Antibody design against a bacterial methyltransferase

The target is a bacterial methyltransferase, or possibly one domain of it: MSNDTATATTTQSTWVASGPAGAVGSIHRTGDGFAIRVGREADYHGAYPTLDVAKRAMHAALGPGADRPEFTEH

The starting antibody Fv, numbered sequentially along each chain: VH: EVQLVESGGGLVQPGGSLRLSCAASGLTVSSYQMSWVRQAPGKGLEWVSVFYRNGKTYNADSVKGRFTISRDNSKNTLYLQMNSLRAEDTAVYYCARMIPVRGMDVWGQGTTVTVSS VL: DIQMTQSPSSLSASVGDRVTITCRASQSVGENLNWYQQKPGKAPKLLIYAAKFLQSGVPSRFSGSGSGTDFTLTISSLQPEDFAIYYCQEENHGKARYTFGPGTKVDIK

Computed backbone of the complex, before any changes:
Amino acid sequence: MSNDTATATTTQSTWVASGPAGAVGSIHRTGDGFAIRVGREADYHGAYPTLDVAKRAMHAALGPGADRPEFTEH
Amino acid sequence: EVQLVESGGGLVQPGGSLRLSCAASGLTVSSYQMSWVRQAPGKGLEWVSVFYRNGKTYNADSVKGRFTISRDNSKNTLYLQMNSLRAEDTAVYYCARMIPVRGMDVWGQGTTVTVSS
Amino acid sequence: DIQMTQSPSSLSASVGDRVTITCRASQSVGENLNWYQQKPGKAPKLLIYAAKFLQSGVPSRFSGSGSGTDFTLTISSLQPEDFAIYYCQEENHGKARYTFGPGTKVDIK
């Protein structure tokens, strides 16, 4: 059967980055790339080519000594 | 269009002080990690100082205790206060926007500091 | 601290040549390695970030590869406007460390 509907595939568009004290930012898919937001008040920034690079960029943006955040997709 | 314009360079004697400015247009300095990089005559690039988005600042060991990076958000301007200047601080000083993991993607044209008797 | 070296320190090549420049770090930097071009009297310009990704607006004849301690910048077909000095740079945000290599000068024959 060519019309299999057993599992709907949704395009993931947002990942929340969580640190020890809660959310520290998020990653949003932007067309063919990814942008990051640090904290709650920053605009989304960057055009990262892959999710893995965006995750590294989120960690880097937290600065010296910050733990790598955990990412939860929505 | 995004621009960074450095100013405040000049001739200064050893032990003197100088404050460099980096005026930004087309970007908000408080939204980005900002850095100073210098280049002595005929030499390579040397990172000097960084201002993180979280407000923390760090200096290269060669300038620690003598240089202070700061910003004034109301003027959209980054600063480098340079004290106790030495001959080896003679360089072109660039400010740059740093995008984490993407490098320094916007640079000013530089301002020249000459430390000489 | 981290030592960054580049090889060769200078080279001359003809238009159309394939040029390869290497950068070595004294410790692993993962893929956190950028390449910059600087023409005489101008500010540096970002070419490659994260070892292999081309910055927007940079010609596709530029490419980067490597990870860990050994990295290369390749110009597949050298053009007259590629006369410049090329710098590698590591980034380590955990240590607030952003060390540049010493540069490689490319002259056009």

All structures here are computed, and the effect of each replacement is inferred from those models, not measured.

Trial 1. VH Y52, in CDR-H2, lies against target G63 and P64, and framework residue VL Y49 against target P49. What happens with VH Y52H and VL Y49V?

Prediction: Affinity is lower, and the starting design remains the parent. The histidine hydrogen-bonds to the target's A60 backbone but leaves P64, while the valine loses P49. Aromatic rings pack well against proline, so either loss may matter.

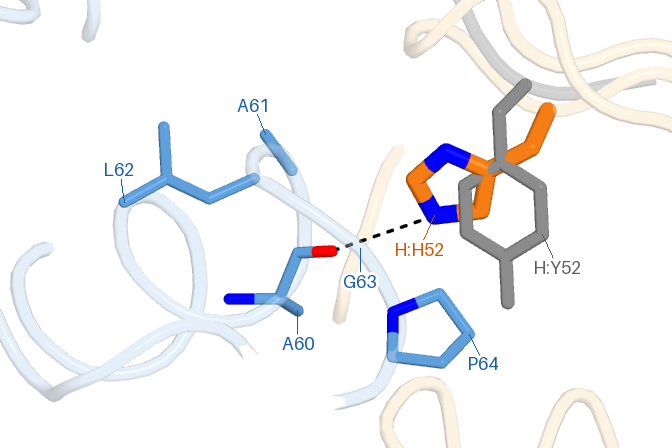
VH Y52H near target A60 to P64, with the old side chain gray, the new one orange and target residues blue. Throughout, dashed lines are the polar contacts of just the one model drawn; some don't hold up in repeat predictions, and the text doesn't count them.

Trial 2. VH R102, in CDR-H3, hydrogen-bonds to the target's A47 backbone and rests against its Y48. In CDR-L3, VL N92 makes no lasting contact and VL G94 grazes target P64 and G65. How do VH R102P, VL N92D and VL G94E fare?

Prediction: They weaken binding. VL E94 gains a hydrogen bond to target H59, but proline cannot donate arginine's bond, and neighboring CDR-H3 contacts fade, plausibly outweighing the gain.

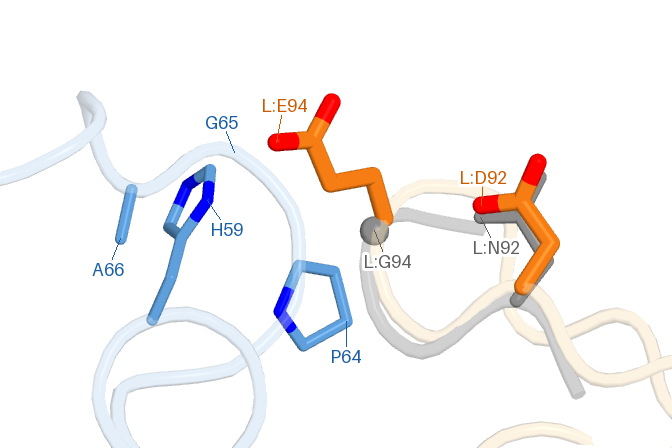
VL G94E and N92D with target H59 and P64 to A66.

Trial 3. VL F53, in CDR-L2, covers target P49 and V53, and VL H93, in CDR-L3, meets target A60. What if VL F53W and VL H93L accompany VH Y52G, at the position facing target G63 and P64?

Prediction: The design binds more weakly. Leucine keeps A60, tryptophan trades V53 for T50, and glycine loses contact altogether. Lost packing may be responsible.

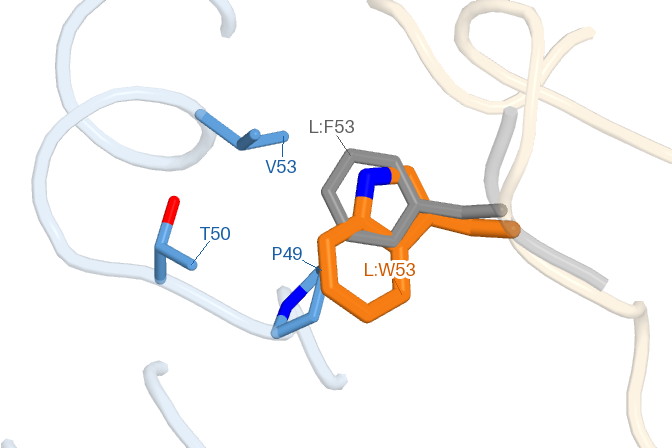
VL F53W with target P49, T50 and V53.

Trial 4. What about VL F53Y, over target P49 and V53, with VL G94Q, at the edge of target P64 and G65?

Prediction: Affinity is higher, and this becomes the parent. Tyrosine preserves the ring's contacts, while VL Q94 hydrogen-bonds to target H59 and the backbone of G63 and G65. An amide suits exposed backbone, though neither replacement is tested alone.

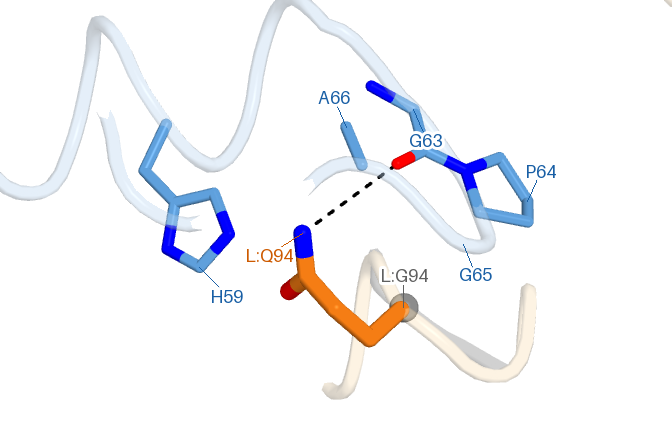
VL G94Q with target H59 and G63 to A66.

Trial 5. VH Y58, in CDR-H2, leans on target P64, and VH V101, in CDR-H3, sits against R56 and A57 of the target helix. What follows from VH Y58L and VH V101Y?

Prediction: The pair destabilizes the complex. Leucine loses P64, tyrosine keeps only R56, and the salt bridge from VL E31 to target R56 breaks. The bulky ring may crowd the helix.

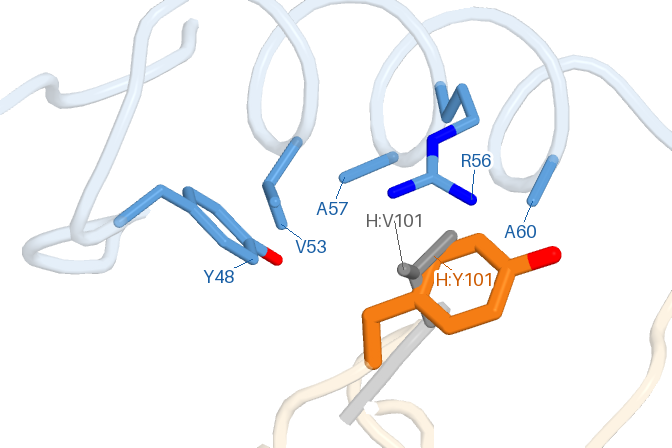
VH V101Y with target Y48, V53, R56, A57 and A60.

Trial 6. VH S31, in CDR-H1, only brushes target H45. Does VH S31R, combined with VH V101A beside target R56 and A57, change anything?

Prediction: The pair is harmless but brings no gain, so the parent stays. Arginine merely approaches target D43, and alanine retains A57. A small nonpolar side chain seems sufficient at VH 101.

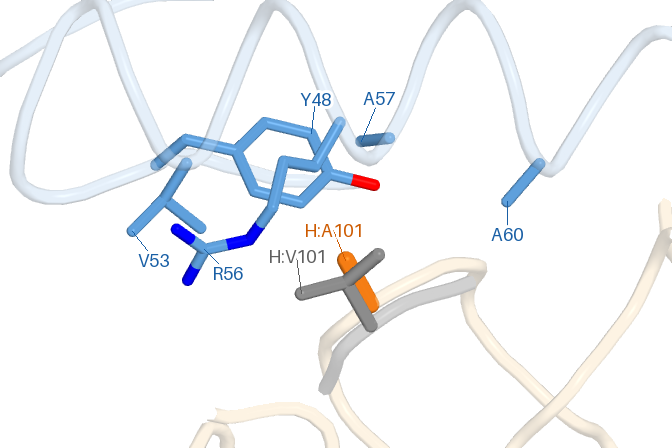
VH V101A with target Y48, V53, R56, A57 and A60.

Trial 7. At the same helix, what do VH V101G, facing target R56 and A57, and VL H93Y, facing target A60, do?

Prediction: Affinity is lower. Tyrosine holds A60, but glycine hardly reaches the helix. It may leave a gap or loosen the loop, although the tyrosine could also contribute.

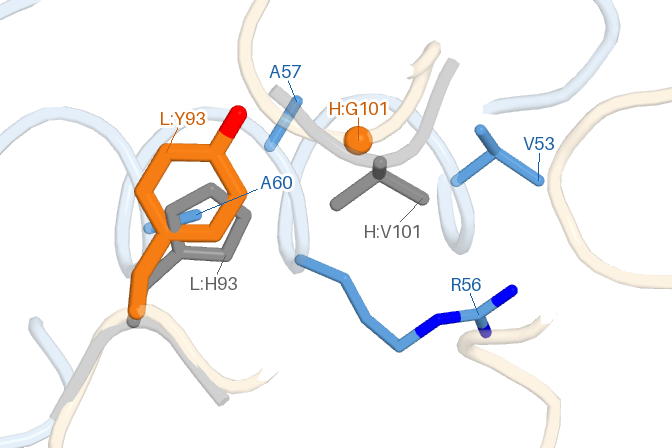
VL H93Y and VH V101G with target V53, R56, A57 and A60.

Trial 8. VL E31, in CDR-L1, forms a salt bridge with target R56. How does VL E31D fare alongside VL H93I, opposite target A60?

Prediction: Binding weakens. Both contacts survive, although VL Y53 slips off target V53. The shorter acid might shift the light chain, but the contacts offer no clear explanation.

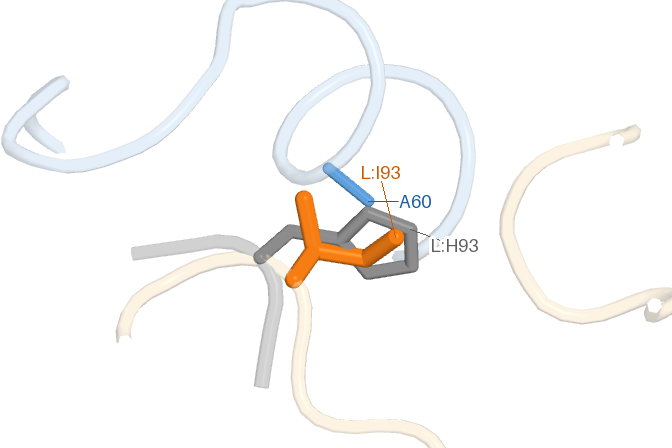
VL H93I with target A60.

Trial 9. VH I99, in CDR-H3, and VH R102 both touch target Y48, and VL E31 pairs with target R56. What comes of VH I99S, VH R102E and VL E31Q?

Prediction: Affinity is much lower. Serine scarcely meets Y48, glutamate keeps Y48 but loses the A47 backbone bond, and neutral glutamine gives up the salt bridge. Losing these polar anchors together probably explains much of the drop.

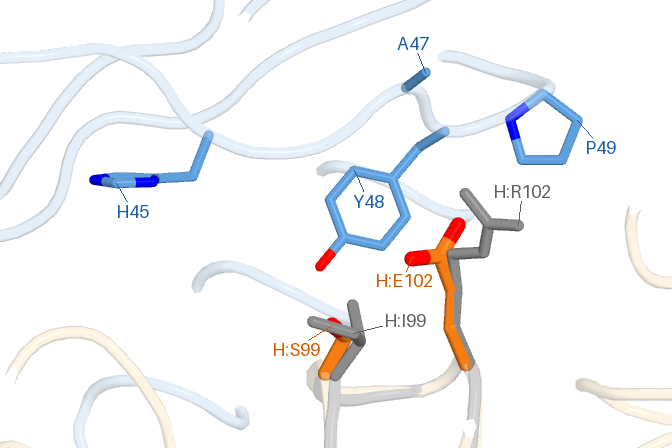
VH R102E and I99S with target H45 and A47 to P49.

Trial 10. Consider VH V101S at target R56 and A57, VH R102T at target A47 and Y48, and VL H93Y at target A60. Which way does binding move?

Prediction: It weakens greatly. Serine hydrogen-bonds to the A57 backbone and tyrosine keeps A60, but threonine loses A47 and most of Y48. Arginine's reach and hydrogen-bond donors appear hard to replace.

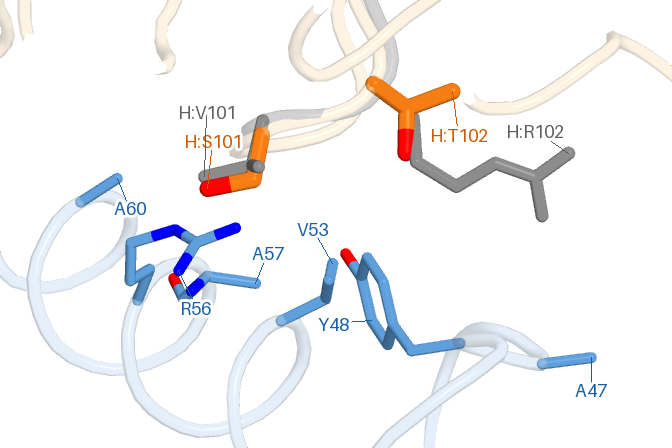
VH V101S and R102T with target A47, Y48, V53, R56, A57 and A60.

Trial 11. VL E31 pairs with target R56, VL Y53 covers target P49 and V53, and VL H93 meets target A60. What of VL E31N, Y53R and H93F?

Prediction: The combination is harmful. Phenylalanine keeps A60, but asparagine loses R56 and arginine loses V53. The missing charge pair and ring are likely causes.

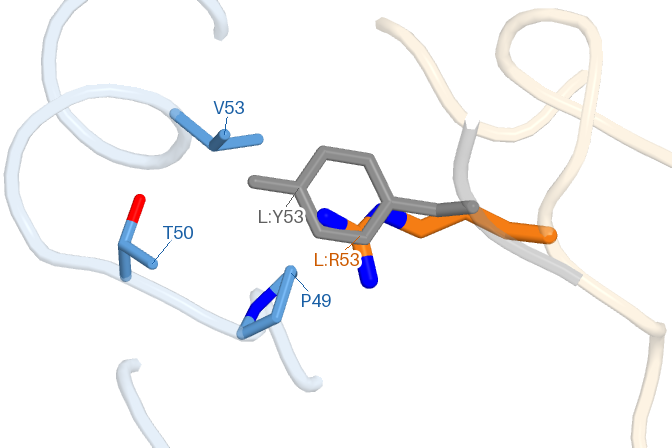
VL Y53R with target P49, T50 and V53.

Trial 12. What if VH S31R, near target H45, is now paired with VH V101H, against target R56 and A57?

Prediction: The design binds more weakly, despite a new salt bridge from VH R31 to target D43. Histidine keeps valine's partners, but VH P100 loses target A61 and VL Y53 loses target V53. Trial 6 differs only by its alanine, which implicates the larger, polar ring.

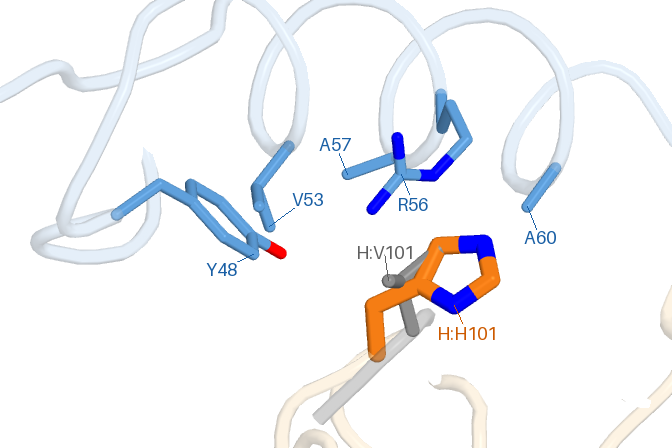
VH V101H with target Y48, V53, R56, A57 and A60.

Trial 13. VH I99 rests on target Y48, while VL N32, in CDR-L1, just reaches target R56. How do VH I99E and VL N32D affect the complex?

Prediction: They stabilize it and are carried into the new parent. VL D32 joins VL E31 in pairing with R56, whereas VH E99 only skims target H45, G46 and Y48. The added salt bridge is the likelier source, though it is not isolated.

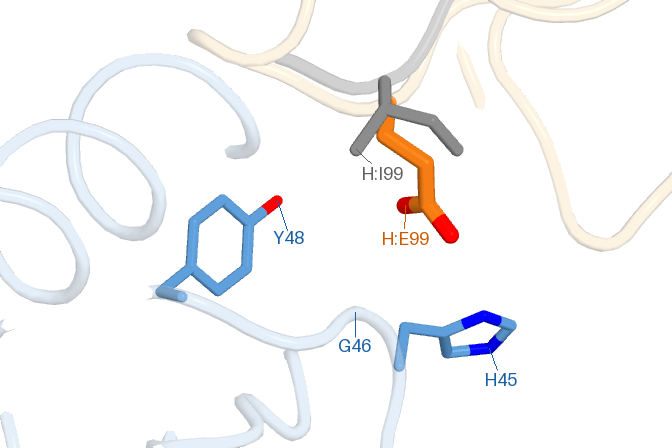
VH I99E with target H45, G46 and Y48.

Trial 14. VH V101 meets target R56 and A57, and VL Q94 hydrogen-bonds to the target backbone around H59 and G65. What do VH V101I and VL Q94D bring?

Prediction: Affinity is about the same, and the parent is kept. Isoleucine extends to target A60, while the shorter aspartate loses glutamine's bonds. The effects may cancel, or both may be small.

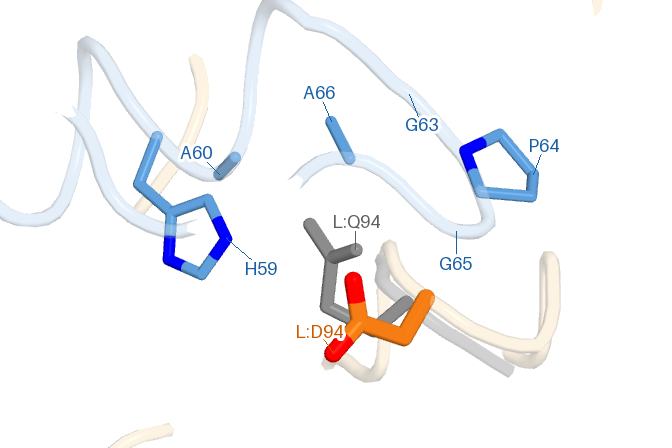
VL Q94D with target H59, A60 and G63 to A66.

Trial 15. VH Q33, in CDR-H1, and VL V29, in CDR-L1, lack stable target contacts, while VL H93 touches target A60. What happens with VH Q33W, VL V29I and VL H93F?

Prediction: The design binds more tightly and becomes the parent. Tryptophan reaches target A61, phenylalanine covers A60, and isoleucine stays off the target. VH P100 loses both alanines, and VH Y52 loses target P64. Broad rings may cover these small nonpolar residues better, but phenylalanine also appeared in the weaker trial 11, and no single replacement can be credited.

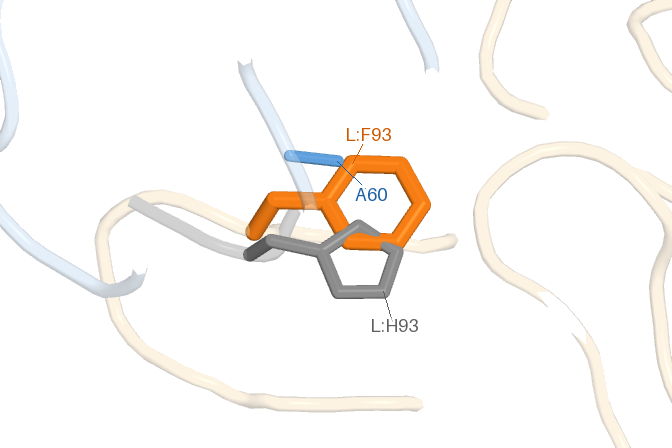
VL H93F with target A60.

Trial 16. VL Y53 covers target P49 and V53, and VL Q94 bonds to target H59 and G65. What if VL Y53F and Q94G restore the starting residues?

Prediction: Affinity is essentially unchanged, so the parent stands. Phenylalanine keeps its partners and adds target T50, while glycine forfeits the hydrogen bonds. The advantage seen in trial 4 apparently depends on the surrounding sequence.

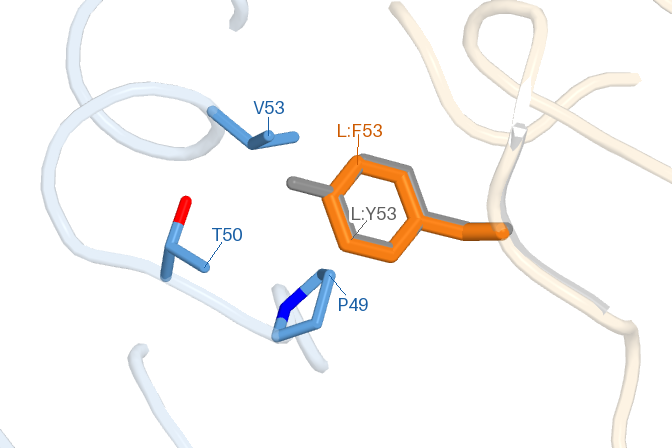
VL Y53F with target P49, T50 and V53.

Trial 17. VH Y58 lies against target P64, and VL Y49 against target P49. How do VH Y58M and VL Y49R fare?

Prediction: They strongly destabilize the complex. Both flexible side chains make only glancing contact with the prolines. As in trials 1 and 5, flat rings seem preferable here.

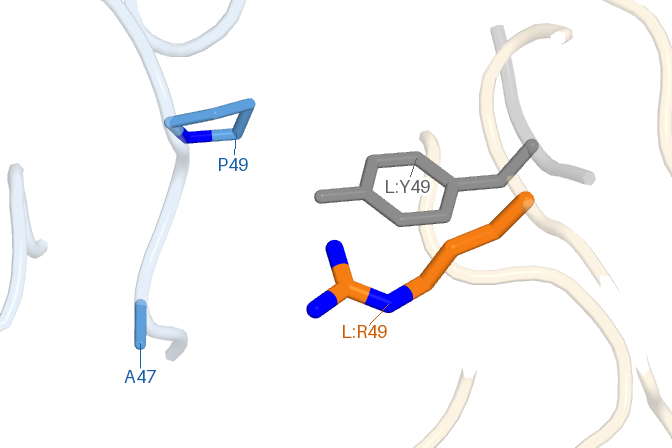
VL Y49R with target A47 and P49.

Trial 18. VH P100, in CDR-H3, touches target A57 and bonds through its backbone to target Y48. What does VH P100L do together with VL Y49H, opposite target P49?

Prediction: Affinity is far lower. Leucine retains the backbone bond and shifts to target A60, while histidine hardly engages P49. Lost loop rigidity, lost tyrosine packing or both may be responsible.

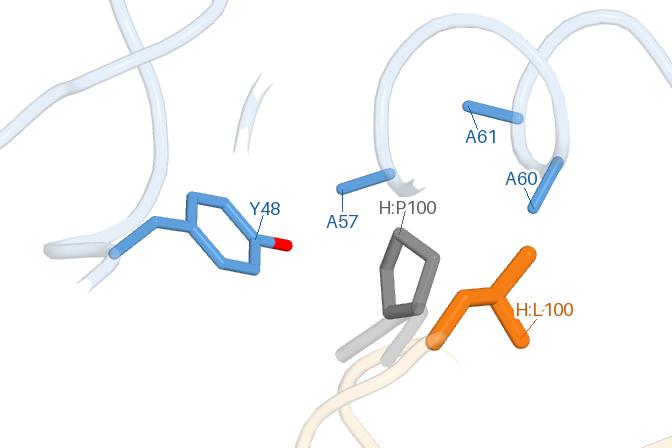
VH P100L with target Y48, A57, A60 and A61.

The best design comes from trial 15. It carries VH Q33W and I99E with VL V29I, N32D, F53Y, H93F and G94Q, and is predicted to bind far more tightly than the start: VH: EVQLVESGGGLVQPGGSLRLSCAASGLTVSSYWMSWVRQAPGKGLEWVSVFYRNGKTYNADSVKGRFTISRDNSKNTLYLQMNSLRAEDTAVYYCARMEPVRGMDVWGQGTTVTVSS VL: DIQMTQSPSSLSASVGDRVTITCRASQSIGEDLNWYQQKPGKAPKLLIYAAKYLQSGVPSRFSGSGSGTDFTLTISSLQPEDFAIYYCQEENFQKARYTFGPGTKVDIK

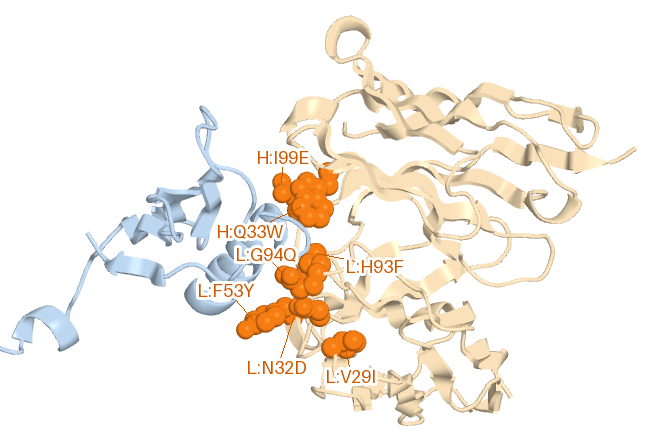
The final complex, with the target pale blue, the binder pale orange and side chains that differ from the start as orange spheres.

What does this target want from a binder? The predictions favor acids at VL 31 and 32 around target R56, and aromatic rings over its nonpolar patches: VL Y49 and Y53 or F53 at P49, VH Y58 at P64, VH W33 at A61 and VL F93 at A60. In CDR-H3, they favor VH P100, a modest aliphatic residue at VH 101, and VH R102 against target A47 and Y48. VH R53 adds a modelled salt bridge to target E41, though it is never varied, and VL 94 appears tolerant.

The predictions disfavor neutralizing VL E31, replacing VH R102, removing the tyrosines that face the target's prolines, and putting rings or glycine at VH 101. Since replacements always come in groups, these preferences are inferences, and a new hydrogen bond or salt bridge does not by itself ensure higher predicted affinity.